Client: The target is a DUF6398 domain-containing protein from Planctomycetota: MNATTPEFETDCRLHLDRFFAAHPDATMEKRAHKALRLLRASEKPIKGKAEGWAAGIVYAVGTYDRPPVGVPNVLNSEFEKLMGVSMGTARNRAAAVREFMTL

The starting antibody Fv is: VH: EVQLVQSGAEVKKPGSSVKVSCKASGGIFDDYTISWVRQAPGQGLEWMGGIILFLDKENYAQKFQGRVTITADESTSTAYMELSSLRSEDTAVYYCARHLQAGPPGLTSWGQGTLVTVSS VL: NFMLTQPHSVSESPGKTVTISCTRSSGSIDPKYLYWYQQRPGSAPTTVIYRGDKRPSGVPDRFSGSIDSSSNSASLTISGLKTEDEADYYCQSLDVSTNYVVFGGGTKLTVL

This is the structural model for those sequences.
Amino acid sequence: MNATTPEFETDCRLHLDRFFAAHPDATMEKRAHKALRLLRASEKPIKGKAEGWAAGIVYAVGTYDRPPVGVPNVLNSEFEKLMGVSMGTARNRAAAVREFMTL
Amino acid sequence: EVQLVQSGAEVKKPGSSVKVSCKASGGIFDDYTISWVRQAPGQGLEWMGGIILFLDKENYAQKFQGRVTITADESTSTAYMELSSLRSEDTAVYYCARHLQAGPPGLTSWGQGTLVTVSS
Amino acid sequence: NFMLTQPHSVSESPGKTVTISCTRSSGSIDPKYLYWYQQRPGSAPTTVIYRGDKRPSGVPDRFSGSIDSSSNSASLTISGLKTEDEADYYCQSLDVSTNYVVFGGGTKLTVL
């Protein structure tokens, strides 16, 4: 599924909503949905599955201004189970999301 | 299109502070970053710091760390730069500039500049 | 942090072509974060090139940008010079590792 399809965006939102239902954080959730909008609006090709990108978004907004030891207050194993991806995949996708977190 | 309108010129005494505003129109406010850049008379452009709006996170040039504060108000689409402990060498034109984070190829837009004169 | 080095001044006659260089001191030059600004006397800067080689709407096509990765530099080329092109020109990039904006020292273009 490509990042530019309506199914991709819908699937990403579902994974974000699932994460924030389990770990409520209104500020982080608002930022995550803004990051998804920016990713969707990007003219660069975005490849890979929705769950990987959703995990990357959560990881990026959760770790932007702190040591990258995992999403705050979430065990890495719990994050992997909830998002359905490895921390490696999440970090790899987060690197691309961080392009929207630079000046 | 996107426009940045800054507050008017200011004359300040050494040791005081100045707060310059930068009101953005057009586009979605949080889709941009805003940088503050100054230019002393006859000199080049000097970056002071910036803010990533959707994260509400600032980054400051080391030279200005501790003297500059950058803030933003989404409800009014306005960014602010406050520079404290002013000295004569802070006399400059202060610009805000914004950069589109994503979407169609974005453009850096510049405000008109705000002259701040620091004199005794 | 890296530096961006520009010539202090360049001059050329109307109708001719000038090229202004912008050399990055360390790390690879990145077109993604490479901008050129024109600043006429008494005015705010305006963007003439973004992302290394792209022109904003309203910028004449006689302005062009390029990247040379072998010399780790960007160039702004202005062909068909006009007297209104007399201005200061700045390149700008981003140090991704520190999230610092970096400006070149600026180049004064004189059109004789």

Consultant: All structures and binding effects here are computed predictions, not measurements.

Client: Numbering each chain sequentially, say we change VH D to K at position 30 and P to A at position 105. Gain, loss, or no real change in binding?

Consultant: A large predicted loss. VH D30 in CDR-H1 forms a salt bridge with target K34, while VH P105 in CDR-H3 only grazes target E43. The variant cannot be placed reliably, so repulsion between the lysines is just a plausible explanation. The starting design remains our reference.

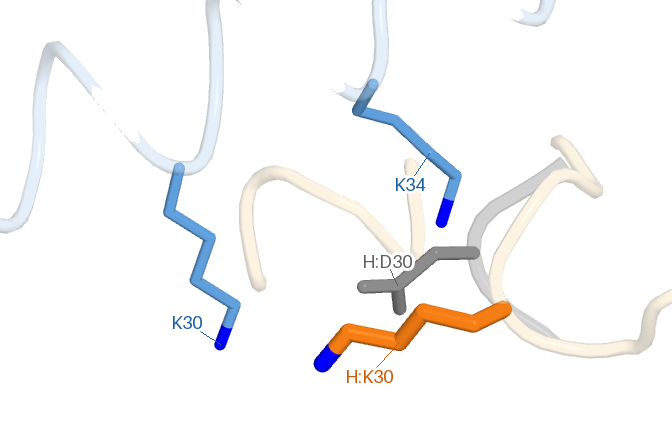
VH D to K at position 30 beside target K30 and K34, with the old side chain gray, the new one orange and target residues blue. Here and below, any dashes link polar atoms that lie close in one sampled model; the text counts only contacts that most of the models share.

Client: Does binding get worse or better with VH I to V at position 52 and P to R at position 105?

Consultant: Better, the predictions say, and this becomes the reference. The smaller valine in CDR-H2 keeps isoleucine's contacts with target M101, T102 and L103. Arginine adds hydrogen bonds to target T102 and the E99 backbone, which proline cannot donate. Those may help, though neither substitution is tested alone.

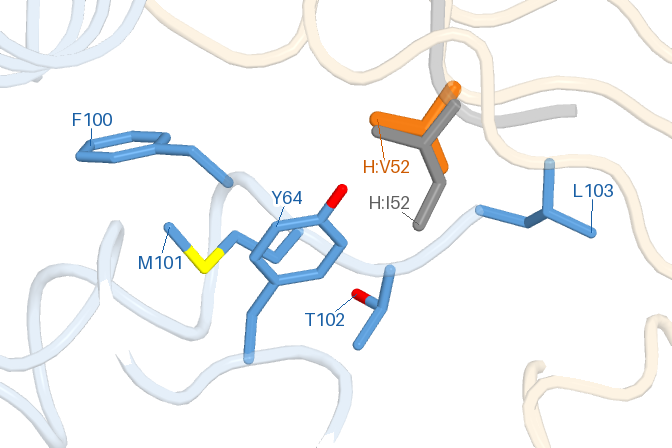
VH I to V at position 52, with target M101, T102 and L103.

Client: True or false: VH G to A at position 50 with VL V to Y at position 101 would boost affinity.

Consultant: False; predicted affinity stays about level, and the reference stands. Alanine rests against target L103, which glycine hardly reaches, and tyrosine keeps valine's contact with it. However, VH T33 and V52 lose that leucine, suggesting that the added bulk merely trades contacts.

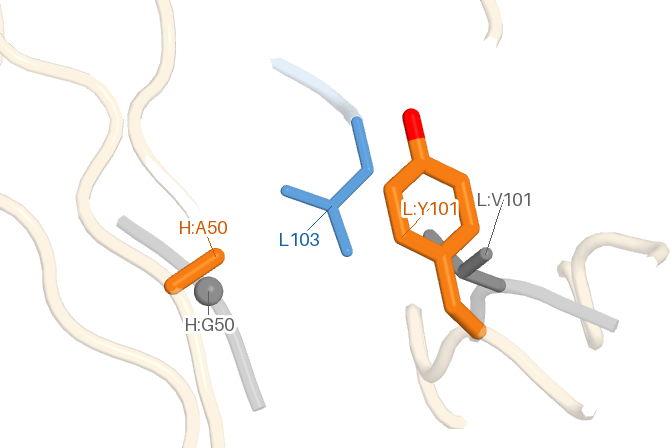
VL V to Y at position 101 and VH G to A at position 50, with target L103.

Client: How would binding shift with VH D to S at position 31 and V to T at position 52?

Consultant: It is predicted to weaken sharply. In the reference, VH D31 pairs with target R37 and touches L38, while VH V52 meets target M101 through L103. The variant has no dependable bound structure. Removing a charge and putting a hydroxyl among hydrophobic side chains could both be costly.

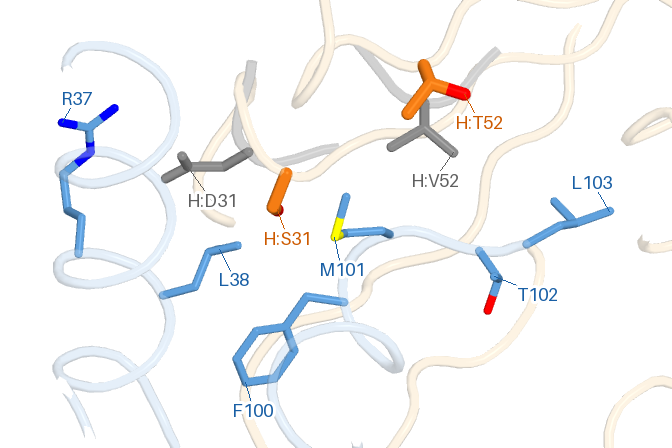
VH D to S at position 31 and V to T at position 52, with target R37, L38, M101 and L103.

Client: Label VH G to K at position 103 plus VL Y to K at position 100 as gain, loss, or neutral.

Consultant: A predicted gain, and both carry forward. Glycine only brushes target A41 through E43, whereas VH K103 lies against E43. VH R105 also forms a salt bridge there, giving up its bond to target E99. Positive charge seems to suit this acidic loop residue. VL position 100 makes no lasting contact either way, though an indirect contribution is possible.

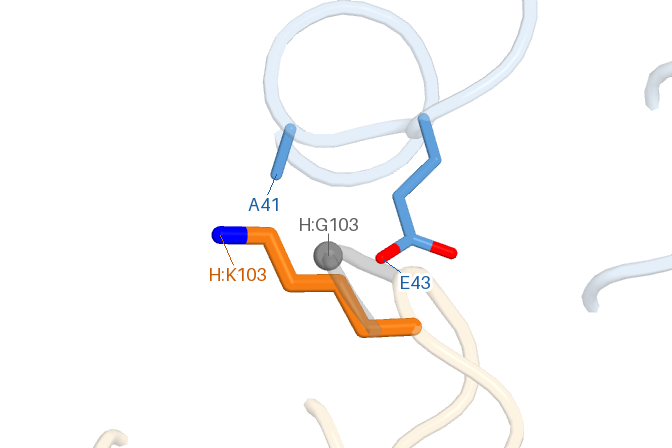
VH G to K at position 103, with target A41 and E43.

Client: What do VH F to I at position 54 and VL L to Y at position 94 do to affinity?

Consultant: They reduce predicted affinity. VH F54 spreads across target R31, K34, A35, L38 and M101; isoleucine reaches only K34 and L38, apparently covering the helix less well. The tyrosine gains a hydrogen bond to the target L103 backbone, but VL N99 loses its bonds to target M101 and L103.

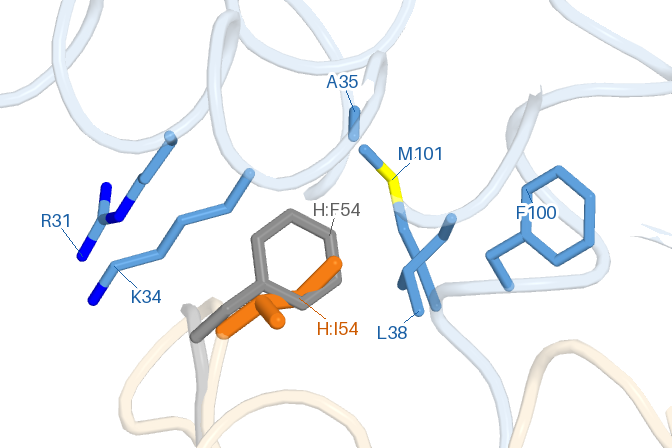
VH F to I at position 54, with target R31, K34, A35 and L38.

Client: Say we introduce VH I to K at position 28 and L to Y at position 55. Gain, loss, or no real change?

Consultant: A computed loss. VH I28 leans on target R37, which lysine scarcely touches, perhaps because both are positive. At VH position 55, tyrosine keeps target Y64 and picks up V61 but gives up M101, while neighboring VH F54 loses its backbone hydrogen bond to target R31.

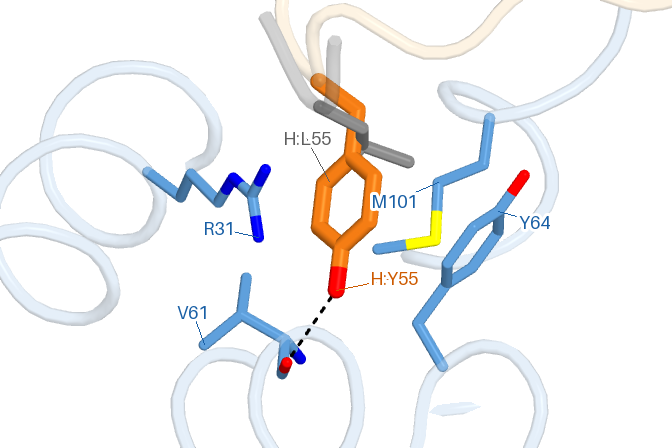
VH L to Y at position 55, with target R31, V61, Y64 and M101.

Client: Is binding worse or better with VH V to I at position 52 and K to G at position 103?

Consultant: Worse, by prediction. Both restore starting residues. Isoleucine regains target T102, but glycine largely lets go of target E43, and the salt bridge from VH R105 disappears. VL R51 pairs with that glutamate instead, apparently without making up the difference.

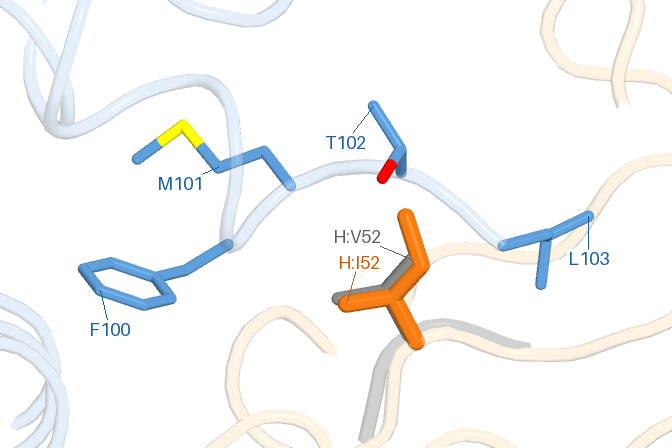
VH V to I at position 52, with target F100 through L103.

Client: True or false: VH T to V at position 33 with Q to Y at position 101 would raise affinity.

Consultant: False; modelled affinity falls steeply. Valine touches target L103 just as threonine does. VH Q101 contacts target L38 and F100 and hydrogen-bonds to the F100 and T102 backbones. Tyrosine keeps the T102 bond but otherwise shifts to L103, and nearby CDR-H3 residues lose target A41 and E43. The ring may displace the loop.

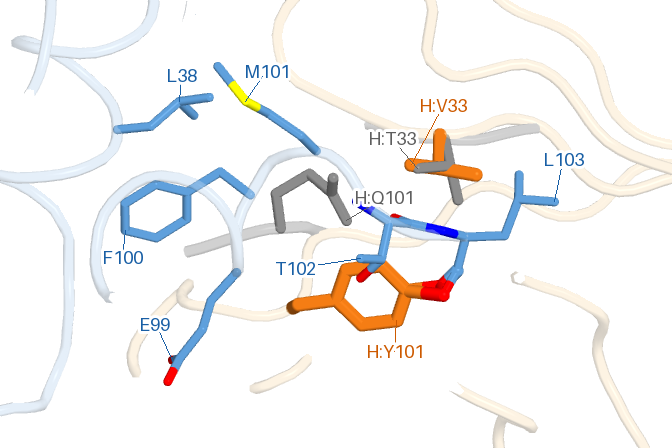
VH Q to Y at position 101 and T to V at position 33, with target L38, F100, T102 and L103.

Client: How would binding respond to VH L to F at position 55 and R to I at position 105?

Consultant: It is expected to weaken greatly. Phenylalanine adds contact with target V61, but VH positions 54 and 55 both lose their backbone hydrogen bonds to target R31. Uncharged isoleucine forfeits arginine's salt bridge with target E43 and finds no stable partner. Either substitution could be responsible.

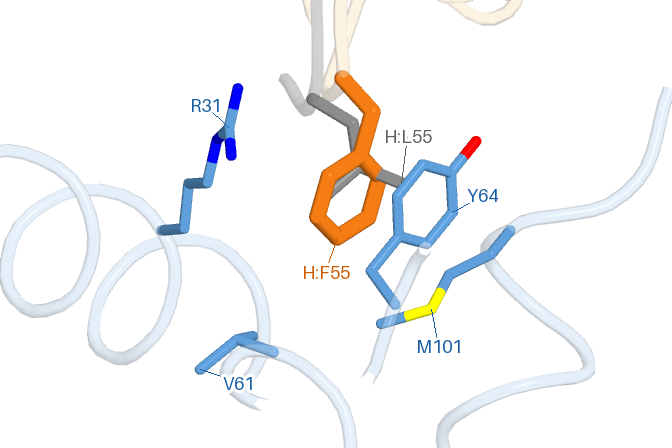
VH L to F at position 55, with target R31, V61, Y64 and M101.

Client: Gain, loss, or neutral: how would you label VH D to R at position 31 plus L to I at position 55?

Consultant: A predicted loss. Arginine still touches target L38, but replaces the salt bridge to R37 with a like charge nearby. Isoleucine preserves leucine's contacts, although VH F54 loses target R31. Repulsion is the likelier cause, but it is not isolated.

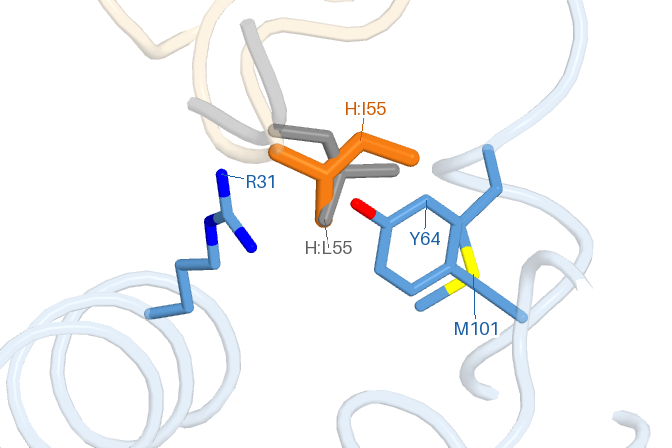
VH L to I at position 55, with target R31, Y64 and M101.

Client: What happens to affinity with VH D to E at position 31 and VL K to N at position 32?

Consultant: Computed affinity hardly moves, so the reference stays. Glutamate retains aspartate's salt bridge with target R37 and contact with L38. Asparagine drops lysine's bridge to target E99, which may be dispensable or offset by new contacts, such as VH H99 against target L103.

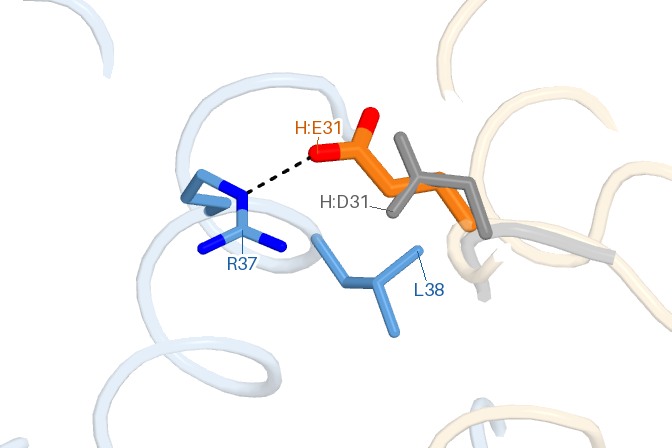
VH D to E at position 31, with target R37 and L38.

Client: Say we make VH K to N at position 57 and H to K at position 99. Gain, loss, or no real change?

Consultant: A predicted gain, making this the reference. Histidine only skims target L103; the long, flexible lysine lies against it and hydrogen-bonds to the T102 and L103 backbones. Its amine plausibly suits the oxygens at this chain end. Asparagine keeps the contact with target Y64, and its share of the gain is unknown.

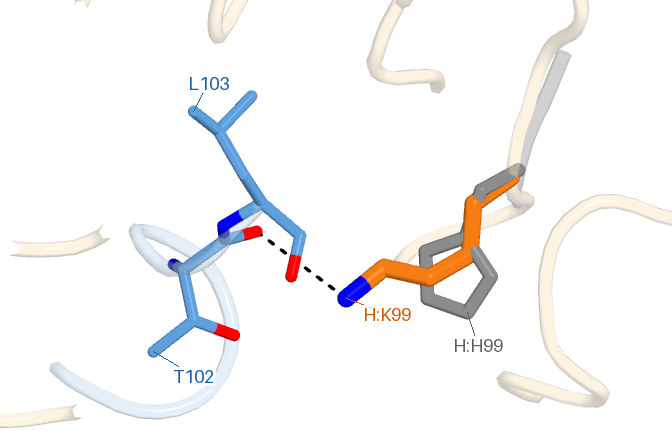
VH H to K at position 99, with target T102 and L103.

Client: Does binding get worse or better with VH G to L at position 50 and N to W at position 57?

Consultant: Far worse, as modelled. Leucine meets target L103 more fully than glycine, and tryptophan keeps Y64. Yet VH I28, D31 and T33 lose their packing against target R37, L38 and L103, respectively. Extra bulk in CDR-H2 may push CDR-H1 out of place.

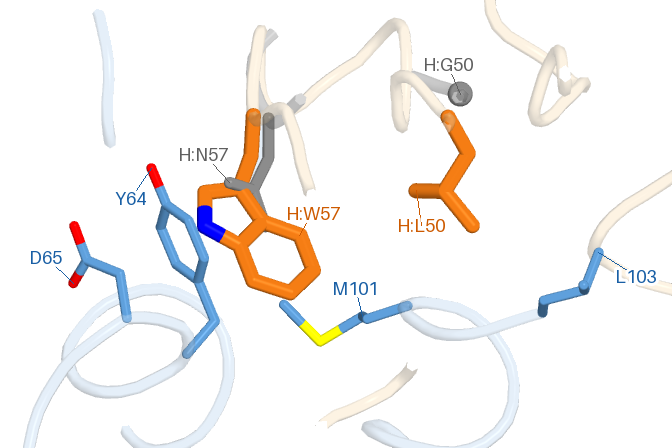
VH N to W at position 57 and G to L at position 50, with target Y64 and L103.

Client: True or false: VH L to H at position 100 with P to G at position 104 would boost affinity.

Consultant: False; predicted affinity is about the same, and neither is kept. Neither original residue engages the target consistently. Histidine only grazes target L38, and glycine stays clear. New contacts elsewhere, including a hydrogen bond from VH K103 to target A41, bring no evident benefit, for reasons that remain unclear.

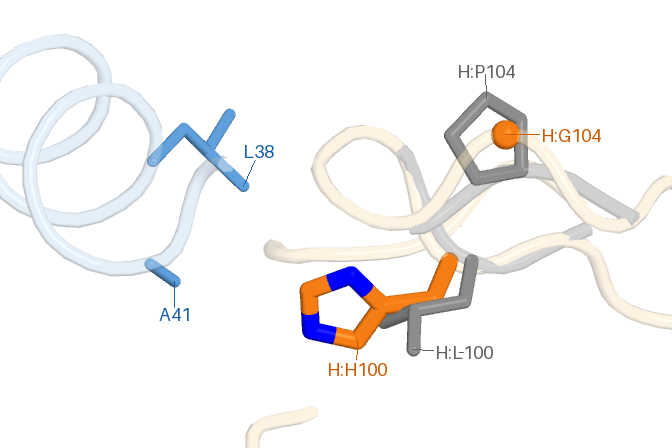
VH L to H at position 100 and P to G at position 104, with target L38 and A41.

Client: Which design comes out best overall?

Consultant: The last reference, predicted to bind far better than the start: VH: EVQLVQSGAEVKKPGSSVKVSCKASGGIFDDYTISWVRQAPGQGLEWMGGIVLFLDNENYAQKFQGRVTITADESTSTAYMELSSLRSEDTAVYYCARKLQAKPRGLTSWGQGTLVTVSS VL: NFMLTQPHSVSESPGKTVTISCTRSSGSIDPKYLYWYQQRPGSAPTTVIYRGDKRPSGVPDRFSGSIDSSSNSASLTISGLKTEDEADYYCQSLDVSTNKVVFGGGTKLTVL

It carries VH V52, N57, K99, K103 and R105, plus VL K100.

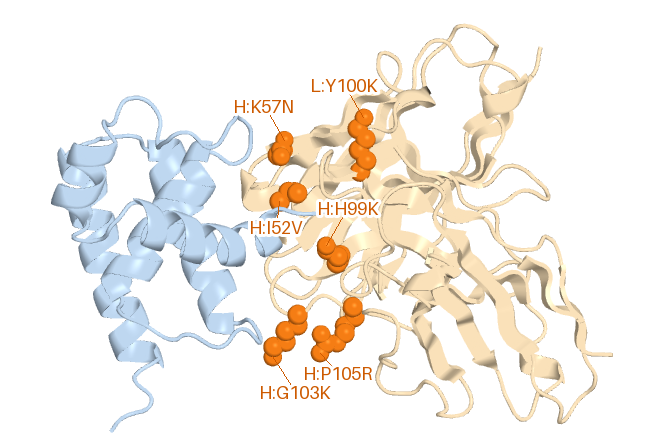
The final complex, with the target pale blue, the binder pale orange and side chains that differ from the start as orange spheres.

Client: What does this target want from a binder?

Consultant: Along the target helix, the predictions favor acidic residues at VH 30 and 31 facing target K34 and R37, with aspartate or glutamate serving at 31. They favor an aromatic ring at VH 54 over target R31 through L38, and leucine at VH 55 against target Y64 and M101.

At the target's chain end, they favor compact hydrophobic packing from VH V52 and VL L94, with VH K99, VH Q101 and VL N99 hydrogen-bonding to its backbone. Near target E43, they favor long, positive side chains at VH 103 and 105.

They disfavor variants with positive charge at VH 28, 30 or 31, aromatic rings at VH 55, 57 or 101, or leucine's bulk at VH 50. Because every variant pairs two substitutions, each preference for a single position remains an inference.